Target, the C2 PI3K-type domain of Caenorhabditis briggsae phosphatidylinositol 3-kinase age-1: LDSNLMIRPVNVTGLPFTASHDIYLGMEFKVYVGTLTLATIKIPRVPTTKLVWKREFFTFDLYMKDMPPSAILSVRVYSMKTTKMKEEIELGWVNISLSDWRDELRQGQIKLNLWGPEPSANRSRIGHNGAKIGTSLSVTVEISSHGRRVKMPNEAQYK

Starting binder, a nanobody: EVQLVESGGGVVQPGGSLRLSCAASGFALSENRMYWYRQAAGIERELIASIAPLGRTTYADSVKGRFTISRDNSENTMYLQMNSLRAEDTGLYYCVKRISGYSYSGKGKKVWGQGTLVTVSS

Structure prediction before any mutation:
């Protein structure tokens, strides 16, 4: 059974500014192993006055058989003004393991507290600590492989 | 700018071999699942092989055991070794990159090369 990794944004809370029709929020989901990026999705931006995403998942061009348990999801959140849409301002980030302690894909809704963009020198840090430094920003995402429990394969399958 | 350029096509007799190349620019092959498609005249394009970023390969039943996809990450080039060629392998061969995610439509966008022609004829 070969199923794709699917992720969707559910909500965002704790914006460090007052919502405005002039400001949009964007997100980036990146999956990587060690230093190798396996896939990146930029989530279509939404107005900060209407932080609503459809329940439809974004499907990665990654199959569960392509990802070892060491795979990491990176979430980055950006803002941009309607007058300068190419000028993205990072608001926060977090990295999490895609696997749980049984080497199975973490599925369901997961609330992620984000690091701020400035104080953390170690951008490869895994997890989050609820720190007050930098942001109060949180993102809830939903992760799925079509509702099936999925054992992520060991690296010996990748030659 | 993302570009894919195929080469290595030609005319070969049944049972022969060819090695196709796909030179990629504007992105790293090692970070993207890459595909080979082919198209015979009057037929829809057919996915025949793929290689994942960590090296896992897949093949259509029609080519399994005869074709081998590979890549050289240092040259940013993908290959398709085609052995035991048959008349039905004749067609235009494309290398393809998908945009790494999609939403709402259920389809990912693809970037195609220009194709390289393979003709298997006696």
């Amino acid at each position: 059974l070969d199923s794709n990794l699917m992720i969707r944004p559910v909500n965002v809370t704790g914006l460090p500014f007052t919502a405005s029709h002039d400001i949009y929020l964007g997100m980036e989901f990146k999956v990587y192993v060690g230093t190798l990026t396996l896939a990146t999705i930029k989530i279509p931006r939404v107005p900060t006055t209407k932080l609503v995403w459809k329940r439809e998942f974004f499907t990665f061009d990654l199959y569960m058989k392509d990802m070892p348990p060491s795979a990491i999801l990176s979430v980055r959140v950006y803002s941009m003004k309607t007058t300068k849409m190419k000028e993205e301002i990072e608001l926060g980030w977090v990295n999490i393991s895609l696997s749980d302690w049984r080497d199975e894909l973490r599925q369901g809704q997961i609330k992620l507290n984000l690091w701020g963009p400035e104080p953390s020198a170690n951008r490869s840090r895994i997890g989050h600590n609820g720190a007050k430094i930098g942001t109060s920003l949180s993102v809830t995402v939903e992760i799925s492989s079509h509702g099936r429990r999925v054992k992520m394969p060991n690296e010996a399958q990748y030659k | 700018e993302v570009q894919l350029v195929e080469s290595g096509g030609g005319v070969v007799q049944p049972g022969g071999s060819l090695r196709l190349s796909c030179a990629a620019s504007g992105f790293a092959l090692s970070e993207n699942r890459m595909y080979w498609y082919r198209q015979a005249a009057g037929i829809e394009r057919e996915l025949i092989a793929s290689i994942a970023p960590l090296g896992r390969t897949t093949y259509a039943d029609s080519v399994k055991g005869r074709f081998t996809i590979s890549r050289d990450n240092s040259e940013n080039t993908m290959y398709l070794q085609m052995n035991s060629l048959r008349a039905e392998d004749t067609g235009l061969y494309y290398c393809v990159k998908r945009i790494s995610g999609y939403s709402y439509s259920g389809k990912g966008k693809k970037v195609w090369g220009q194709g390289t022609l393979v003709t298997v004829s006696s």

The target site includes a strand and loop spanning Glu56 to Tyr63, acidic Asp2 and Asp66, and a hydrophobic patch around Leu36, Leu38, Pro68 and Tyr158. Numbering is sequential along each chain, and all swaps are in the binder. The structures are computed rather than measured, so every binding outcome is a prediction.

## Step 1

Problem: Glu31 rests against target Thr37, while Gly106 has no steady contact. How does Glu31Tyr + Gly106Lys fare against the starting baseline?

Solution: It is predicted to fare worse and is dropped. The model cannot place this variant reliably, so contacts offer no explanation.

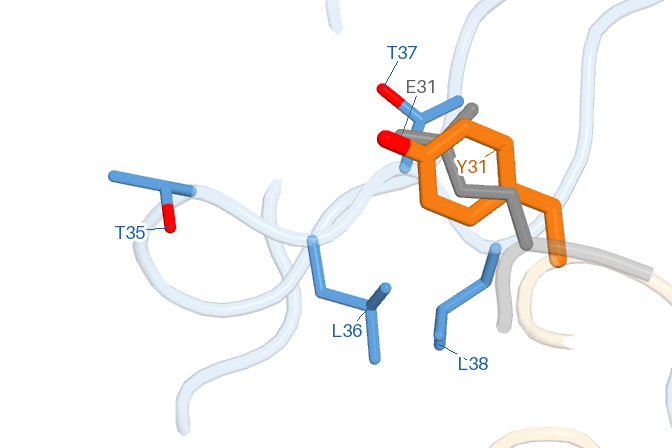
Glu31Tyr, with the old side chain gray, the new one orange and target Thr35 to Leu38 blue. Here and below, any dashes link polar atoms that lie close in one sampled model; the text counts only contacts that most of the models share.

## Step 2

Problem: Arg33 touches target Asp61 and Tyr63 and salt-bridges Asp66; Ser103 grazes target Glu56 and Phe57. Does Arg33Asn + Ser103Pro strengthen, weaken or preserve binding?

Solution: It greatly strengthens binding, by this estimate, and becomes the baseline. Binder Asn33 and Ser100 both hydrogen-bond to the target's Asp61 backbone, and Pro103 meets target Glu56. The shorter asparagine may fit more closely while proline stiffens CDR3, but neither swap is isolated.

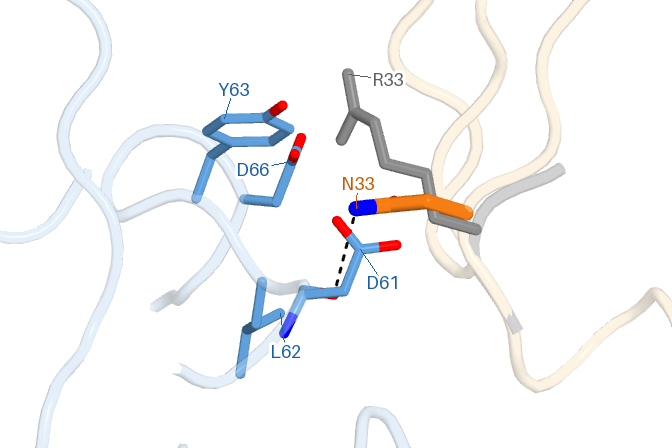
Arg33Asn beside target Asp61, Tyr63 and Asp66.

## Step 3

Problem: Leu54 sits on the hydrophobic patch, Arg98 touches target Asp61, and Gly101 pairs backbones with target Thr59. Is Leu54Met + Arg98Phe + Gly101Val worse at binding than the baseline?

Solution: Yes, it is predicted to be worse and is dropped. The binder docks differently: Met54 lies by target Asp61, Arg149 and Lys151, Phe98 by target Asp66 to Pro69, and Val101 has no steady partner. Lost backbone pairing may contribute.

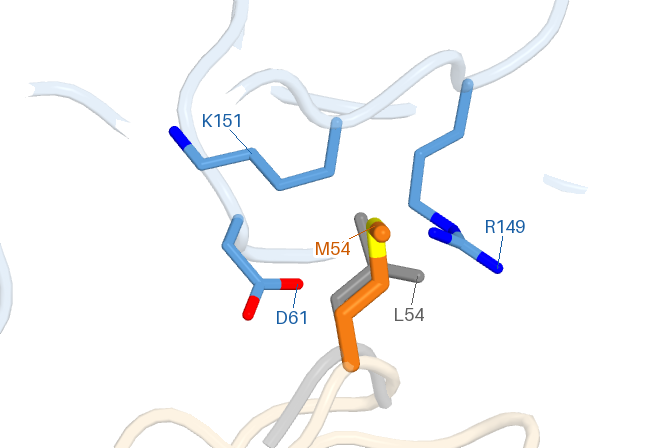
Leu54Met near target Asp61, Arg149 and Lys151, with the old binder overlaid on the new pose.

## Step 4

Problem: Glu31 touches target Thr37; Tyr104 touches target Met6 and His146 and pairs backbones with Phe57. Would you expect Glu31Tyr + Tyr104Asn to help engagement?

Solution: No, it is expected to hinder it, so the baseline stays. Tyr31 adds target Leu36. Asn104 keeps the pairing and bonds to target Thr59 but leaves Met6 and His146. Binder Arg56 also loses its salt bridge to target Asp2, and these losses may outweigh the gains.

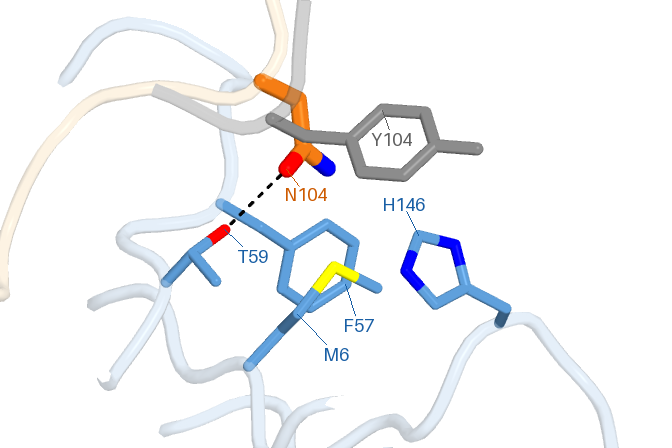
Tyr104Asn among target Met6, Phe57, Thr59 and His146.

## Step 5

Problem: Gly101 and Tyr102 pair backbones with target Thr59, against which Tyr102 also rests. Is Gly101His + Tyr102Ser better, worse or the same for binding?

Solution: About the same, as modelled, and it is not kept. His101 retains the pairing, while Ser102 shifts to target Phe58. New contacts from binder Pro103 to target Lys54 and Phe57 may offset the lost bonds.

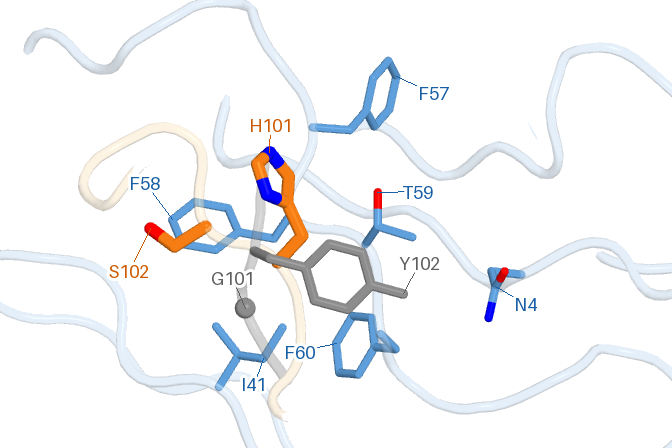
Gly101His + Tyr102Ser along target Phe57 to Phe60.

## Step 6

Problem: Arg98 lies against target Asp61. How does Arg98Tyr fare compared with the baseline?

Solution: It fares far worse in the prediction and is dropped. No reliable docking emerges. Arginine's positive charge plausibly suits this acidic surface better than an aromatic ring, which also fits the variant carrying Phe98.

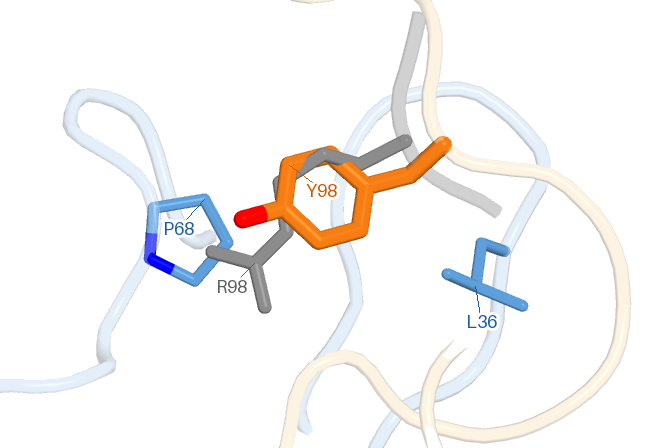
Arg98Tyr near target Leu36 and Pro68, with the old binder overlaid on the new pose.

## Step 7

Problem: Ser100 touches target Phe60 and bonds to Asp61's backbone, Tyr104 contacts target Met6, Phe57 and His146, and Ser105 has no steady partner. What is your estimate for Ser100Asn + Tyr104Val + Ser105Gly?

Solution: It preserves binding, by this estimate, and the baseline stays. Asn100 keeps the bond and meets target Ile41, Val104 touches target Met6 and Phe57 without backbone pairing, and Gly105 remains free. A new salt bridge from binder Arg98 to target Asp61 may balance the losses.

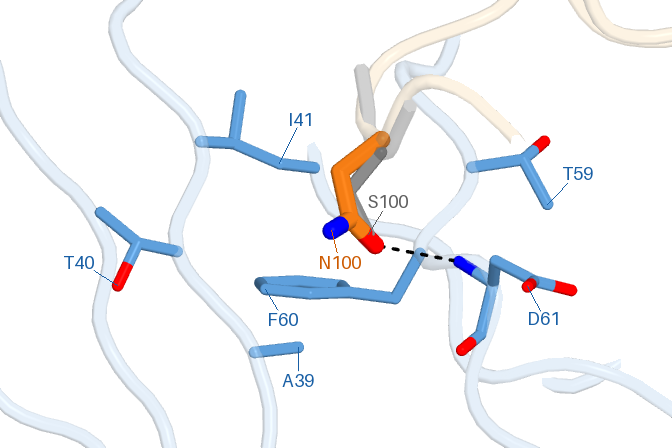
Ser100Asn near target Ile41, Phe60 and Asp61.

## Step 8

Problem: Tyr102 both leans on and hydrogen-bonds to target Thr59. Is Tyr102Ser alone worse at binding than the baseline?

Solution: Yes, it is predicted to be slightly worse and is dropped. Ser102 keeps the backbone pairing but loses the packing and another hydrogen bond, suggesting that the ring adds modest support.

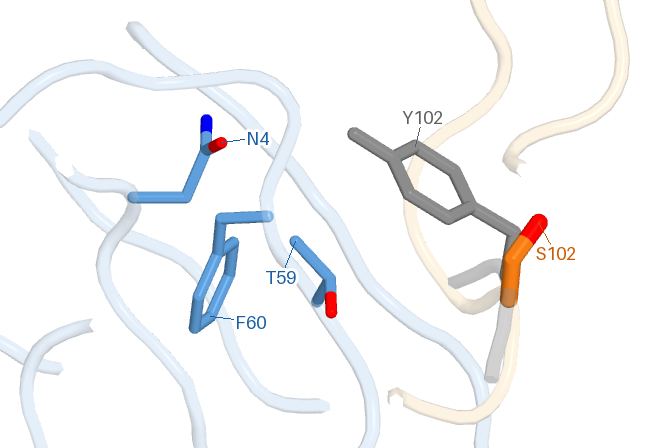
Tyr102Ser beside target Asn4, Thr59 and Phe60.

## Step 9

Problem: Tyr102 holds target Thr59, Tyr104 contacts target Met6, Phe57 and His146, and Lys110 has no steady contact. Would you expect Tyr102Trp + Tyr104Glu + Lys110Leu to help?

Solution: Yes, it is expected to help and becomes the baseline. Trp102 keeps its bonds and extends over target Phe60 and Asp61. Glu104 retains target Met6 and the Phe57 pairing, while Leu110 stays clear. The larger ring may cover the surface better, though the swaps cannot be credited separately.

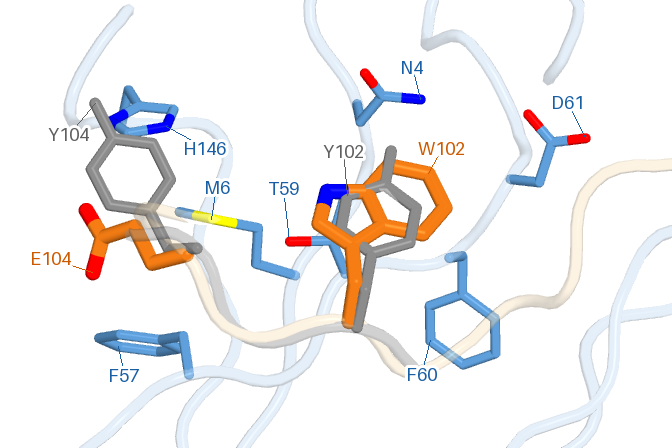
Tyr102Trp + Tyr104Glu near target Met6, Phe57 and Thr59 to Asp61.

## Step 10

Problem: Gly108, in CDR3, makes no lasting target contact. Is Gly108Pro better, worse or the same for binding?

Solution: Better, as computed, and it is kept. Pro108 also stays off the target, although binder Arg98 gains a hydrogen bond to target Tyr63. Proline restricts the backbone and may hold the loop in a suitable shape.

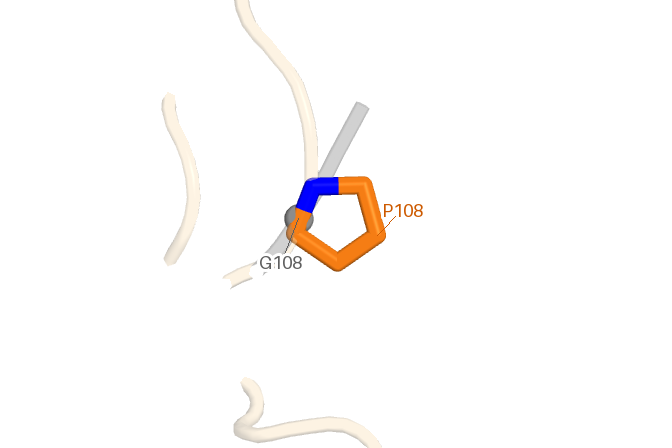
Gly108Pro, with no target residue close enough to draw.

## Step 11

Problem: Pro53, in CDR2, touches target Leu38. How does Pro53Ile fare compared with the baseline?

Solution: It is predicted to fare about equally and is not kept. Ile53 adds target Leu36, but binder Asn33 loses a hydrogen bond to target Asp61, perhaps cancelling the gain.

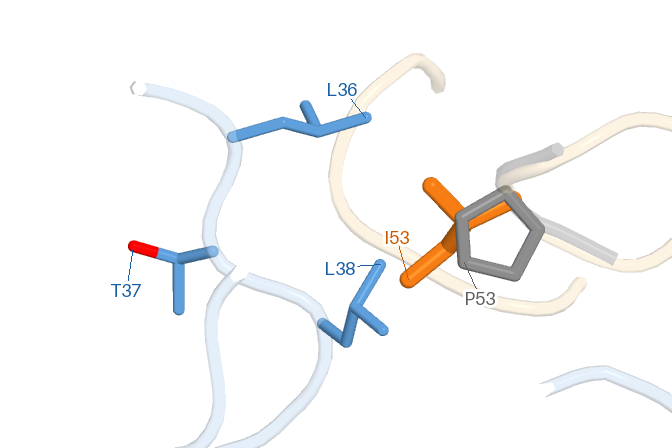
Pro53Ile beside target Leu36, Thr37 and Leu38.

## Step 12

Problem: Glu31 bonds to target Thr37's backbone, Arg56 salt-bridges target Asp2 and Asp66, and Trp102 covers target Thr59 to Asp61. Does Glu31Leu + Arg56Ala + Trp102Tyr strengthen, weaken or preserve binding?

Solution: It greatly weakens binding, by this estimate, and is dropped. Leu31 reaches the hydrophobic patch, but Ala56 only brushes target Lys65 and Asp66, and Tyr102 contacts just target Thr59. The lost salt bridges and smaller ring are likely causes, though neither is isolated.

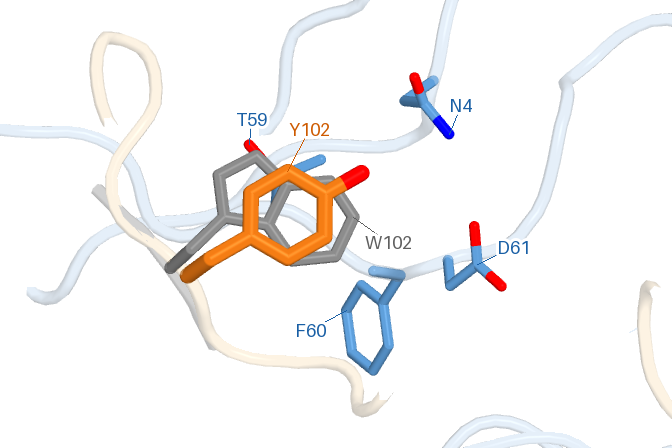
Trp102Tyr near target Asn4 and Thr59 to Asp61.

## Step 13

Problem: Pro103 rests on target Glu56. Is Pro103Trp worse at binding than the baseline?

Solution: No, it is modelled as equivalent, and proline stays. Trp103 reaches target Asn4, Thr59 and Asp61, but binder Trp102 loses its backbone pairing with target Thr59. Extra packing seems to be traded for hydrogen bonding.

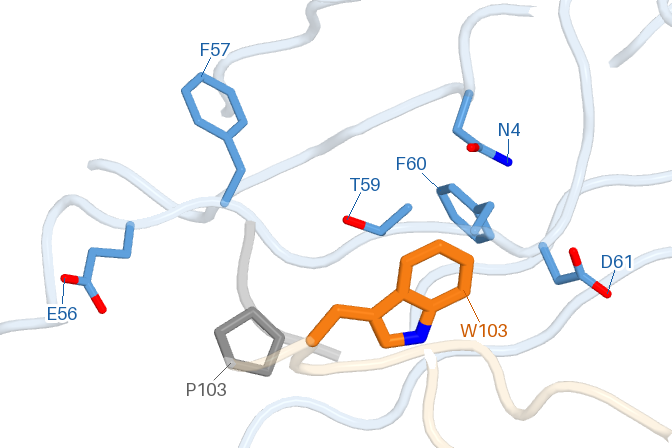
Pro103Trp among target Asn4, Glu56, Thr59 and Asp61.

## Step 14

Problem: Leu54, in CDR2, now touches target Pro68 and Tyr158. Would you expect Leu54Phe to help engagement?

Solution: Yes, it is expected to help slightly and is kept. Phe54 retains those contacts and adds target Val33, Leu36 and Leu38, probably filling the hydrophobic patch more fully.

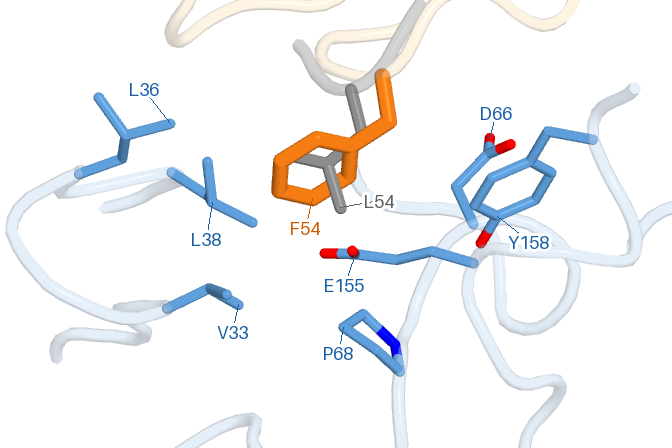
Leu54Phe among target Val33, Leu36, Leu38, Pro68 and Tyr158.

## What does this target want?

The best design carries Arg33Asn + Leu54Phe + Tyr102Trp + Ser103Pro + Tyr104Glu + Gly108Pro + Lys110Leu. It has a confidently modelled interface and is predicted to bind far better than the start.

Final sequence: EVQLVESGGGVVQPGGSLRLSCAASGFALSENNMYWYRQAAGIERELIASIAPFGRTTYADSVKGRFTISRDNSENTMYLQMNSLRAEDTGLYYCVKRISGWPESGKPKLVWGQGTLVTVSS

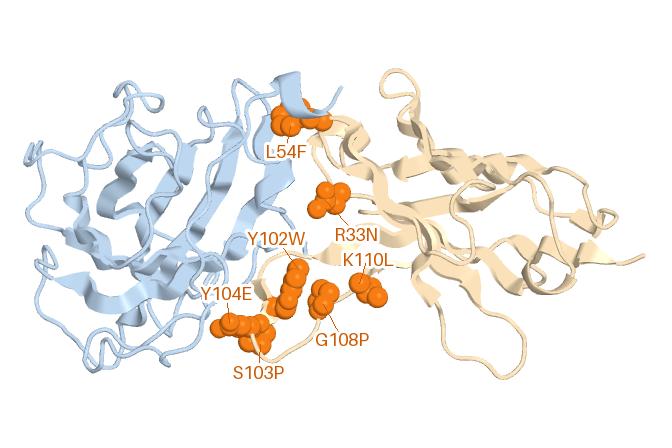
The final complex, with the target pale blue, the binder pale orange and changed side chains as orange spheres.

The predictions favor a CDR3 whose backbone, at positions 101, 102 and 104, pairs with target Thr59 and Phe57. A large aromatic side chain at binder position 102 and proline at 108 appear to support it. Around target Asp61, they favor a compact polar residue at binder position 33, tested only alongside Pro103, and arginine at 98. In CDR2, they favor phenylalanine at 54 for the hydrophobic patch and arginine at 56 for target Asp2 and Asp66.

They disfavor an aromatic at binder position 98 and, mildly, serine alone at 102. Combinations that remove binder Arg56 or replace Glu31 with tyrosine or leucine also fare worse, though individual blame is uncertain. Extra bulk at 53 or 103 adds contacts but costs hydrogen bonds elsewhere, with no predicted gain.